Biochemist: The target is a bacterial DUF952 domain-containing protein.

Target sequence: MIYHITTETEWLKAEEKGAYTTPTLESEGFIHCSTREQVPQVANAFYLDIPELVLLCIDEAILTSEIKWEPPAHPNGDTTSRPTDEALFPHVYGPINVDAVVTMVPLHYDAEGHYKLSDETP

Starting minibinder: SRARRAAERLLDLIIRNLLGGREISPEARRRHRDRLMELLAEMDPIAAYYQAYAEMAREYPEYARQ

The two are predicted to dock like this:
């Protein structure tokens, strides 16, 4: 299973269209996704102070677009907190078909102002 | 505001990754932050980061190839 961080608003648009897209498809050629273990570092590097985050839980077997496992293009910001510099990230080279999203779970701040995975995250 | 803080965090990340943490003028910092606030109103934060990074790389071309 791979994961993608987005907002409730963007997910509602995707449900209406049948596919999730983001501008990185045009600018980078792919959508940035994460493993379960990579989610907190991405959320805390790029998504602090962004309201109403949801985590899309994506079944790779249902996903129609190609996944490439590649190093990150840019560091996630906090090099002292990175679990590994050699980690590969799943990049989705095309839209995410909405039926590949088998569940979505909220992301919430802890009391220290850091995102953590909810207990509902598969 | 939350939007301003989010833009400042992304700007700090771009300055670290593009400029190696070099200081820019307060006027340039405010201009780039305001641009990031516009982008964050229209797109996902990762998309906003990459677009602002590309725009700033054109302004500071000596750092665009790392």
């Amino acid at each position: 299973m791979i994961y993608h961080i987005t907002t409730e608003t963007e997910w509602l648009k995707a449900e209406e269209k049948g596919a999730y897209t983001t501008p990185t498809l045009e600018s980078e050629g792919f959508i940035h996704c994460s493993t379960r273990e990579q989610v907190p570092q991405v959320a805390n590097a790029f998504y602090l102070d962004i309201p109403e985050l949801v985590l899309l839980c994506i079944d790779e077997a249902i996903l129609t677009s190609e996944i490439k496992w590649e190093p990150p293009a840019h560091p996630n910001g906090d090099t002292t907190s990175r679990p590994t510099d050699e980690a590969l990230f799943p990049h989705v080279y095309g839209p995410i078909n909405v039926d590949a999203v088998v569940t979505m779970v909220p992301l919430h701040y802890d009391a220290e102002g850091h995102y953590k995975l909810s207990d509902e995250t598969p | 505001s939350r939007a301003r803080r989010a833009a400042e965090r992304l700007l700090d990340l771009i300055i670290r990754n593009l400029l190696g943490g070099r200081e820019i003028s307060p006027e340039a910092r405010r201009r780039h932050r305001d641009r990031l606030m516009e982008l964050l109103a229209e797109m996902d934060p990762i998309a906003a980061y990459y677009q602002a990074y590309a725009e700033m790389a054109r302004e500071y071309p000596e750092y665009a190839r790392q």

Every structure and outcome discussed here is computed rather than measured.

Tell me plainly whether the binder mutations N17->R + D44->T + Y50->H help or harm binding.

Structural biologist: They harm predicted binding badly. Originally, binder N17 grazes target H74 and P75, D44 hydrogen-bonds to target Y47, and Y50 rests against target E28, H32, A73 and H74. The variant has no reliable pose, and no single mutation can be blamed. The start remains the reference.

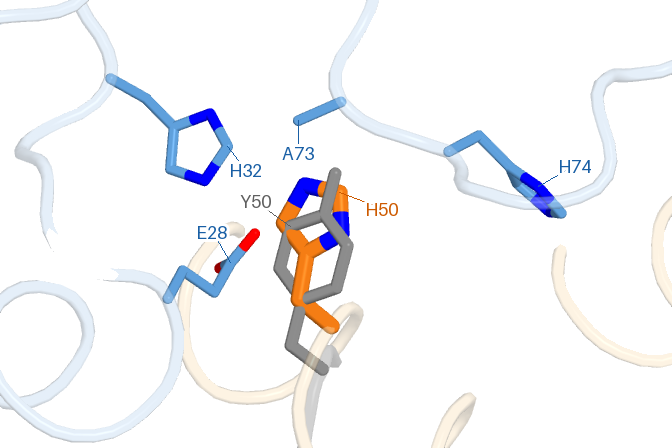
Y50->H, with the old side chain gray, the new one orange, and target E28, H32, A73 and H74 blue. Throughout, dashed lines are the polar contacts of just the one model drawn; the text goes by what most predictions agree on, which may be fewer bonds.

Biochemist: Does L10->I + Y49->F + Y50->H improve recognition of the target?

Structural biologist: No, predicted recognition worsens. Binder L10 and Y49 both cover target F46 in the reference, and phenylalanine lacks the hydroxyl for Y49's hydrogen bond to target H74. That may matter, but the new contacts are uncertain.

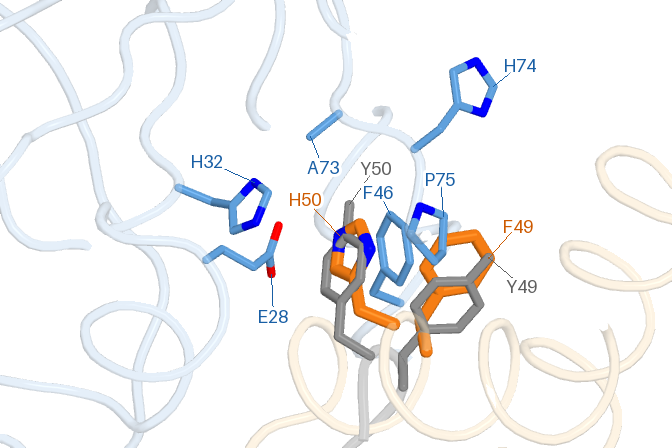
Y50->H + Y49->F near target H32, F46 and H74.

Biochemist: How do you rate R5->S?

Structural biologist: Harmful, by the prediction. Binder R5, on helix 1, forms a salt bridge with target D49. The variant cannot be placed confidently, but short, neutral serine would forfeit that pairing.

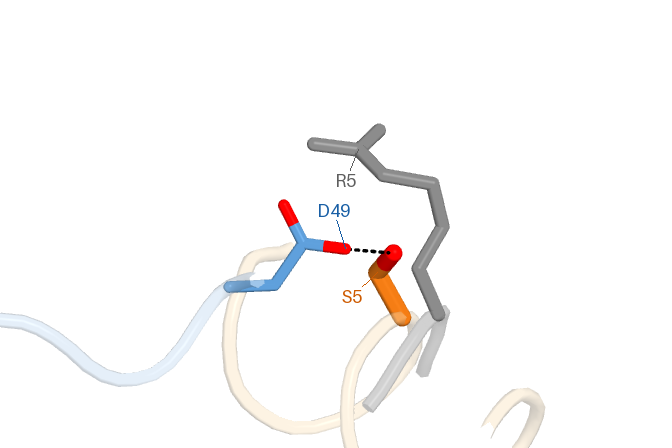
R5->S beside target D49.

Biochemist: Does E42->R help or harm?

Structural biologist: Neither, really, as modelled. This helix 2 position makes no lasting target contact with either charge, and the mutation is not kept.

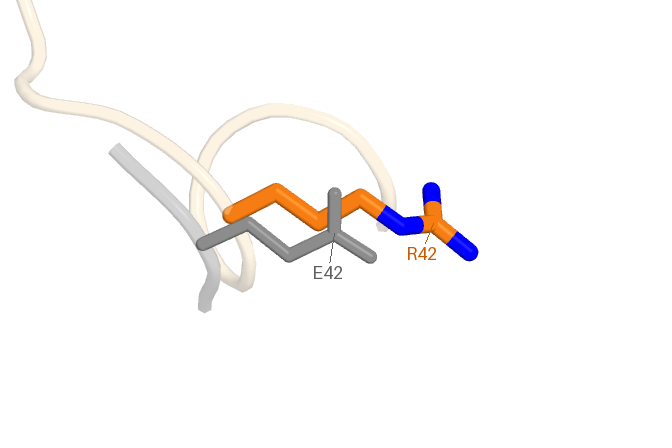
E42->R, with no target residue close enough to draw.

Biochemist: Is recognition better with I46->F + Y49->F + Y50->H?

Structural biologist: No, it is predicted to worsen. Binder I46, on helix 3, nestles among target H32, F46 and Y47. Phenylalanine might crowd them, though three mutations and an unresolved pose leave the cause open.

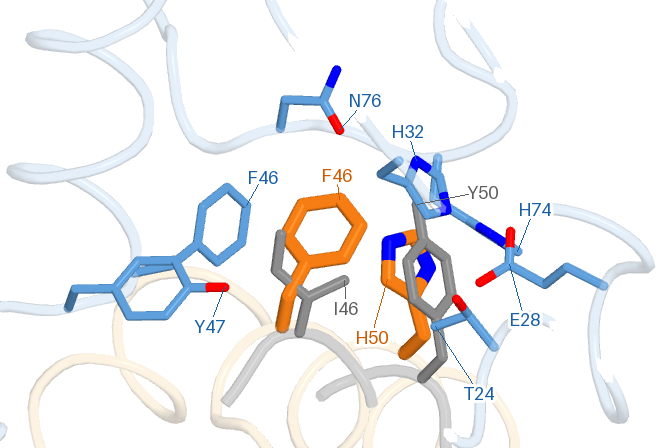
I46->F + Y50->H near target H32, F46, Y47 and H74.

Biochemist: Rate R2->K + N17->K + Y49->L.

Structural biologist: Very harmful, the prediction suggests. In the reference, binder R2 touches target D49 and P51, while Y49 meets target F46 and H74. Leucine gives up both ring and hydroxyl, a plausible cost, but there is no dependable pose to inspect.

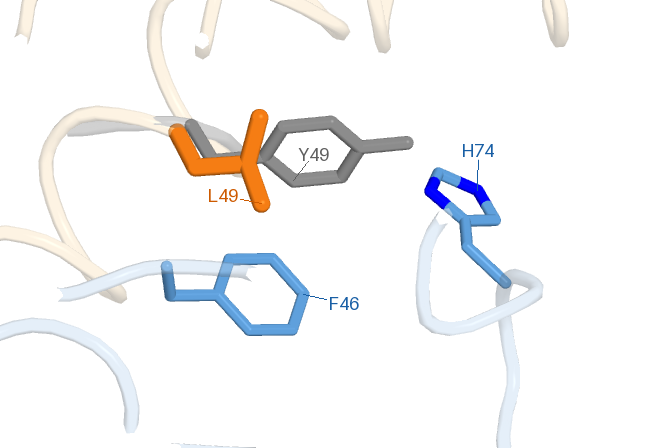
Y49->L laid onto the reference pose, beside target F46 and H74.

Biochemist: Tell me whether A47->G + Y50->H + A54->S helps or harms.

Structural biologist: It helps predicted binding and becomes the reference. Along helix 3, binder S54 hydrogen-bonds to target H74, where alanine had no steady contact. Binder H50 keeps only target H74 of tyrosine's partners, and G47 trades alanine's packing against target P23 for a brush with T24 and E28. Binder D44 gains a hydrogen bond to target T24, while Y49 loses its bond to target H74. Y50->H also appears in three losing trials, so its companions seem to matter, but none can be credited alone.

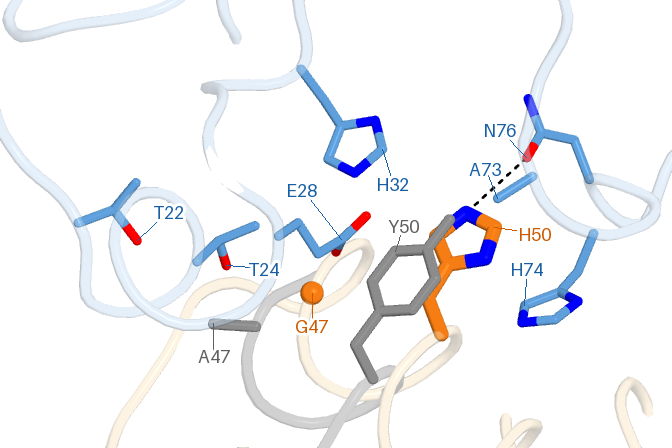
Y50->H + A47->G near target T24, E28, H32 and H74.

Biochemist: Does E42->R + P45->S + I46->L improve recognition?

Structural biologist: No, computed recognition falls sharply, leaving no trustworthy pose. Binder P45 and I46 both sit against target F46 and Y47 in the reference. Replacing rigid proline and reshaping its neighbour may loosen this start of helix 3.

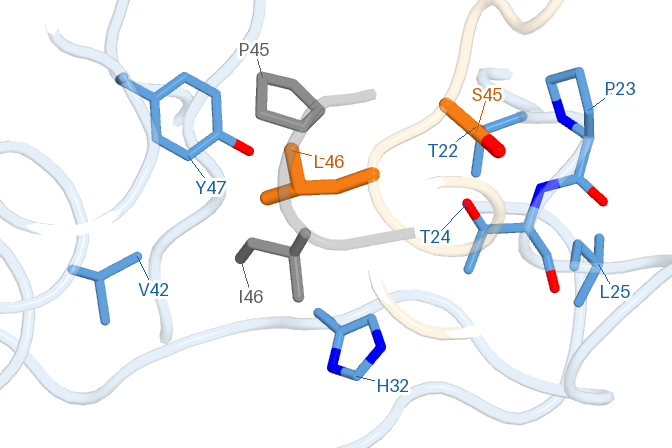
I46->L + P45->S laid onto the reference pose, near target H32, V42 and Y47.

Biochemist: How does D44->T rate alone?

Structural biologist: Strongly beneficial in the prediction, and it joins the reference. Binder D44, in the loop before helix 3, hydrogen-bonds to target T22 and T24; threonine only skims those and target H4, Y20 and Y47. The gains appear on helix 1: binder L13 packs against target D78, R16 forms a salt bridge with it, and N17 bonds to the backbone of target G77. Shedding the charge perhaps lets the binder settle differently. The first trial contains this mutation too, so a losing combination can hide a useful change.

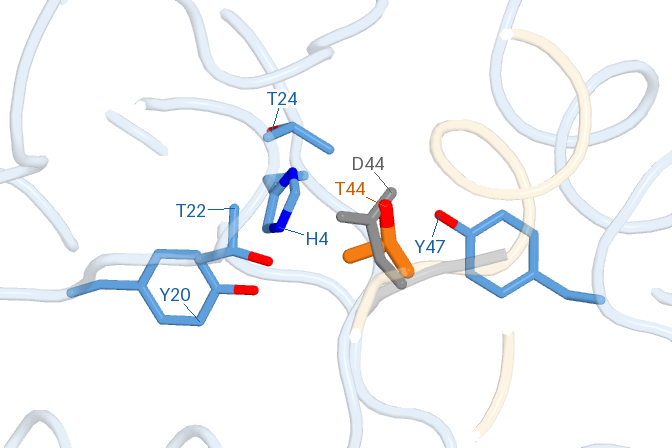
D44->T among target H4, Y20, T22, T24 and Y47.

Biochemist: Does I46->Y help or harm?

Structural biologist: It greatly harms modelled binding. Tyrosine keeps isoleucine's contacts with target H32, F46 and Y47, reaches V42 and hydrogen-bonds to N76. Binder R5, however, loses its packing against target D49. The larger ring may strain the fit despite touching more.

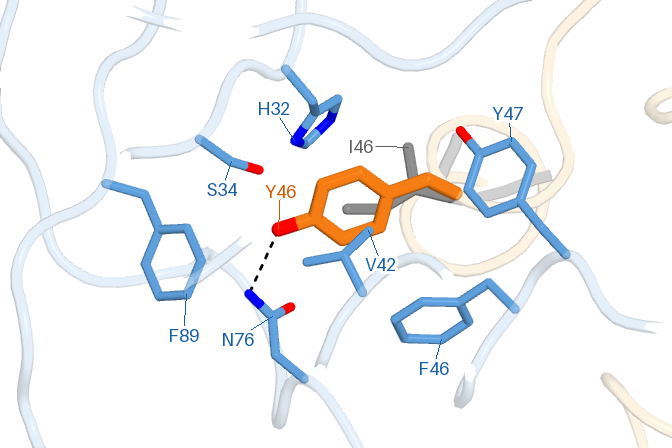
I46->Y among target H32, V42, F46, Y47 and N76.

Biochemist: Does R5->K confer better recognition?

Structural biologist: No, predicted recognition is far worse. Lysine retains the packing and salt bridge with target D49, although binder N17 loses its packing against target T79. These contacts do not explain so large a drop.

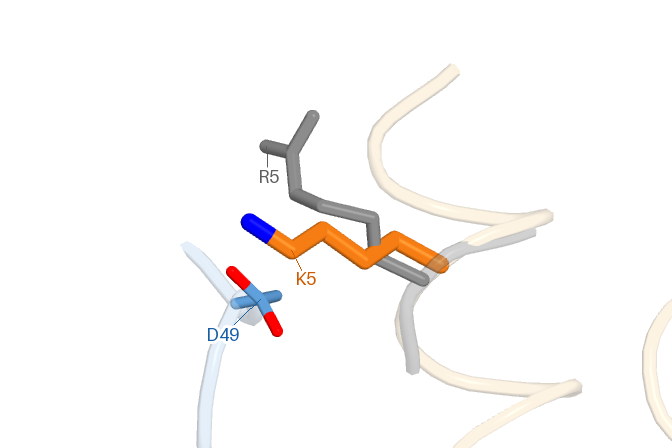
R5->K beside target D49.

Biochemist: Rate I46->L by itself.

Structural biologist: Very harmful, as computed. Leucine meets the same target H32, F46 and Y47, but binder H50 loses a hydrogen bond that the reference makes to the backbone of target H74. Isoleucine's branching may help position helix 3.

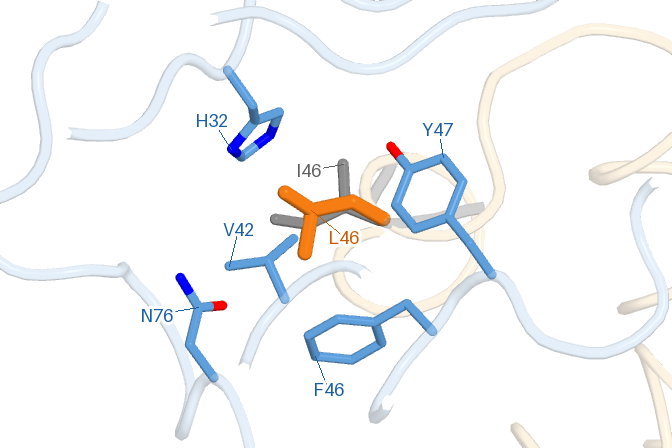
I46->L among target H32, F46 and Y47.

Biochemist: Is I46->L + H50->F + A64->S a help or a harm?

Structural biologist: A large predicted harm, with no convincing pose. Phenylalanine cannot make binder H50's hydrogen bonds to target H74 and N76, and binder A64 has no steady contact to lose. Yet I46->L is damaging alone, so phenylalanine's share is unknown.

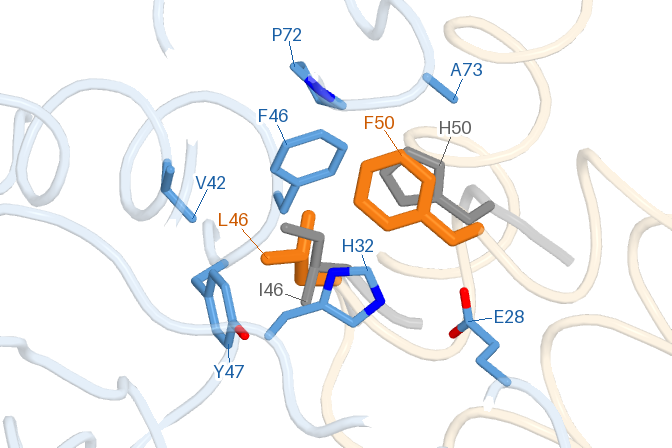
H50->F + I46->L near target E28, H32, F46 and Y47.

Biochemist: Does M43->Q improve recognition?

Structural biologist: No, it is expected to worsen. In this binder loop, glutamine keeps methionine's contact with target P23 and adds a hydrogen bond to S27. But packing against target Y47, D49 and T79 is lost elsewhere, which may outweigh the new bond.

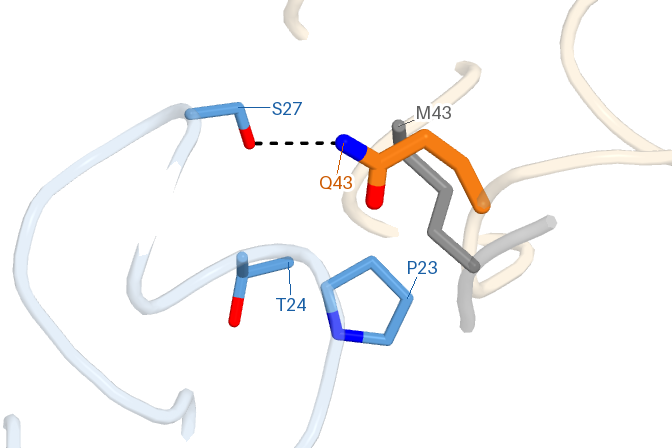
M43->Q beside target P23, T24 and S27.

Biochemist: What is your rating of R5->M + R16->A + P45->L?

Structural biologist: Severely harmful, by the prediction. It removes the charges that pair with target D49 and D78, plus the proline lying against target F46, Y47 and I50. Any of these could contribute, and the variant's placement is uncertain.

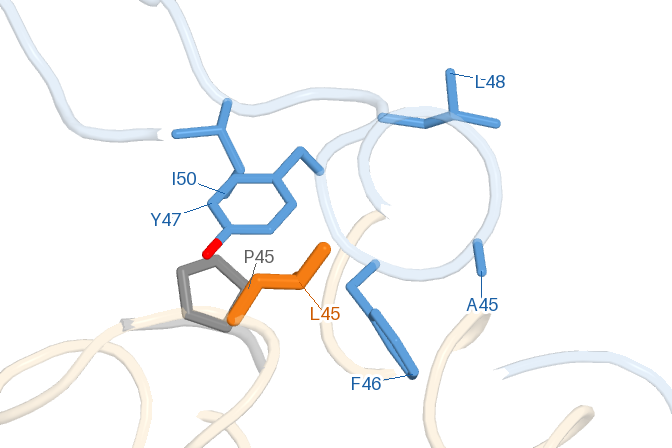
P45->L laid onto the reference pose, near target F46, Y47 and I50.

Biochemist: Tell me whether the reversal H50->Y helps or harms.

Structural biologist: It harms predicted binding greatly. Tyrosine still touches target H32 and H74 and bonds to N76, but loses histidine's bond to the H74 backbone. Binder N17 also exchanges backbone bonds to target G77 and T79 for one to P75. In this setting, the smaller ring seems to suit the target loop better.

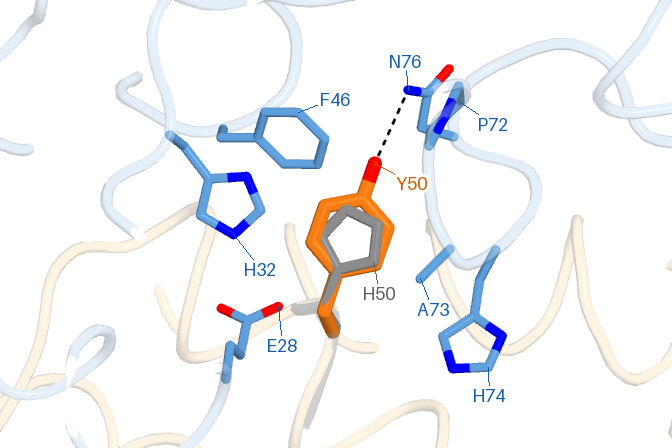
H50->Y near target H32, P72, H74 and N76.

Biochemist: Does M43->G + T44->E + I46->Q give better recognition?

Structural biologist: No, modelled recognition is much worse. Binder G43 nearly lets go of target P23, E44 touches target H4 and bonds to Y47, and Q46 puts a polar amide among isoleucine's aromatic partners. Helix 1 loses contacts with target G77, D78 and T79. Lost hydrophobic packing and the restored charge are both suspects.

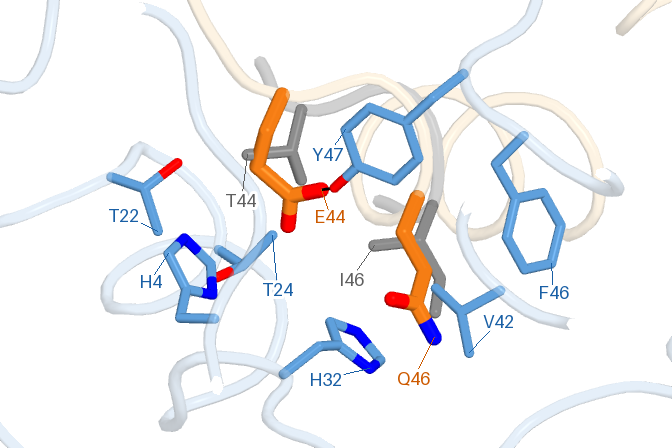
I46->Q + T44->E near target H4, H32, F46 and Y47.

Biochemist: Which design comes out best?

Structural biologist: The one carrying D44->T + A47->G + Y50->H + A54->S. It is predicted to bind far better than the start, with a confidently modelled interface.

Final sequence: SRARRAAERLLDLIIRNLLGGREISPEARRRHRDRLMELLAEMTPIGAYHQAYSEMAREYPEYARQ

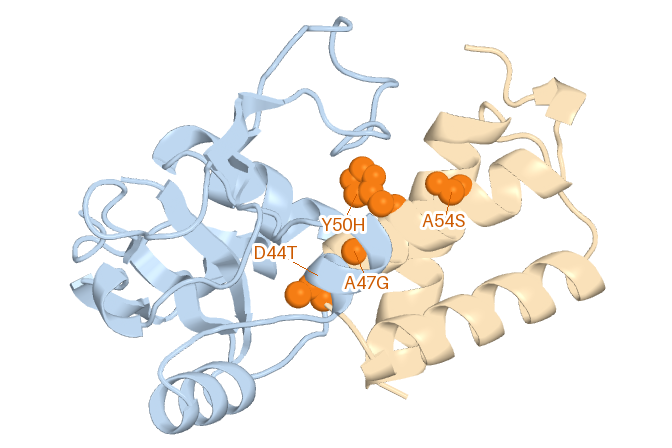
The final complex, with the target pale blue, the binder pale orange, and side chains that differ from the start as orange spheres.

Biochemist: What does this target want from a binder?

Structural biologist: The predictions favor close hydrophobic packing around target F46 from binder L10, L13, P45, I46 and Y49, with isoleucine specifically at 46. Target H74 through T79 suits polar partners: binder H50, S54 and N17 for hydrogen bonds, and R16 for a salt bridge. Binder R5 and R9 pair with target D49, while the binder's loop does best with methionine at 43 and neutral threonine at 44.

They disfavor serine or lysine at binder position 5, glutamine at 43, aspartate at 44, leucine or tyrosine at 46, and a return to tyrosine at 50. Neither a conservative swap nor an extra hydrogen bond assures better predicted binding here, since a mutation often shifts contacts elsewhere in the interface.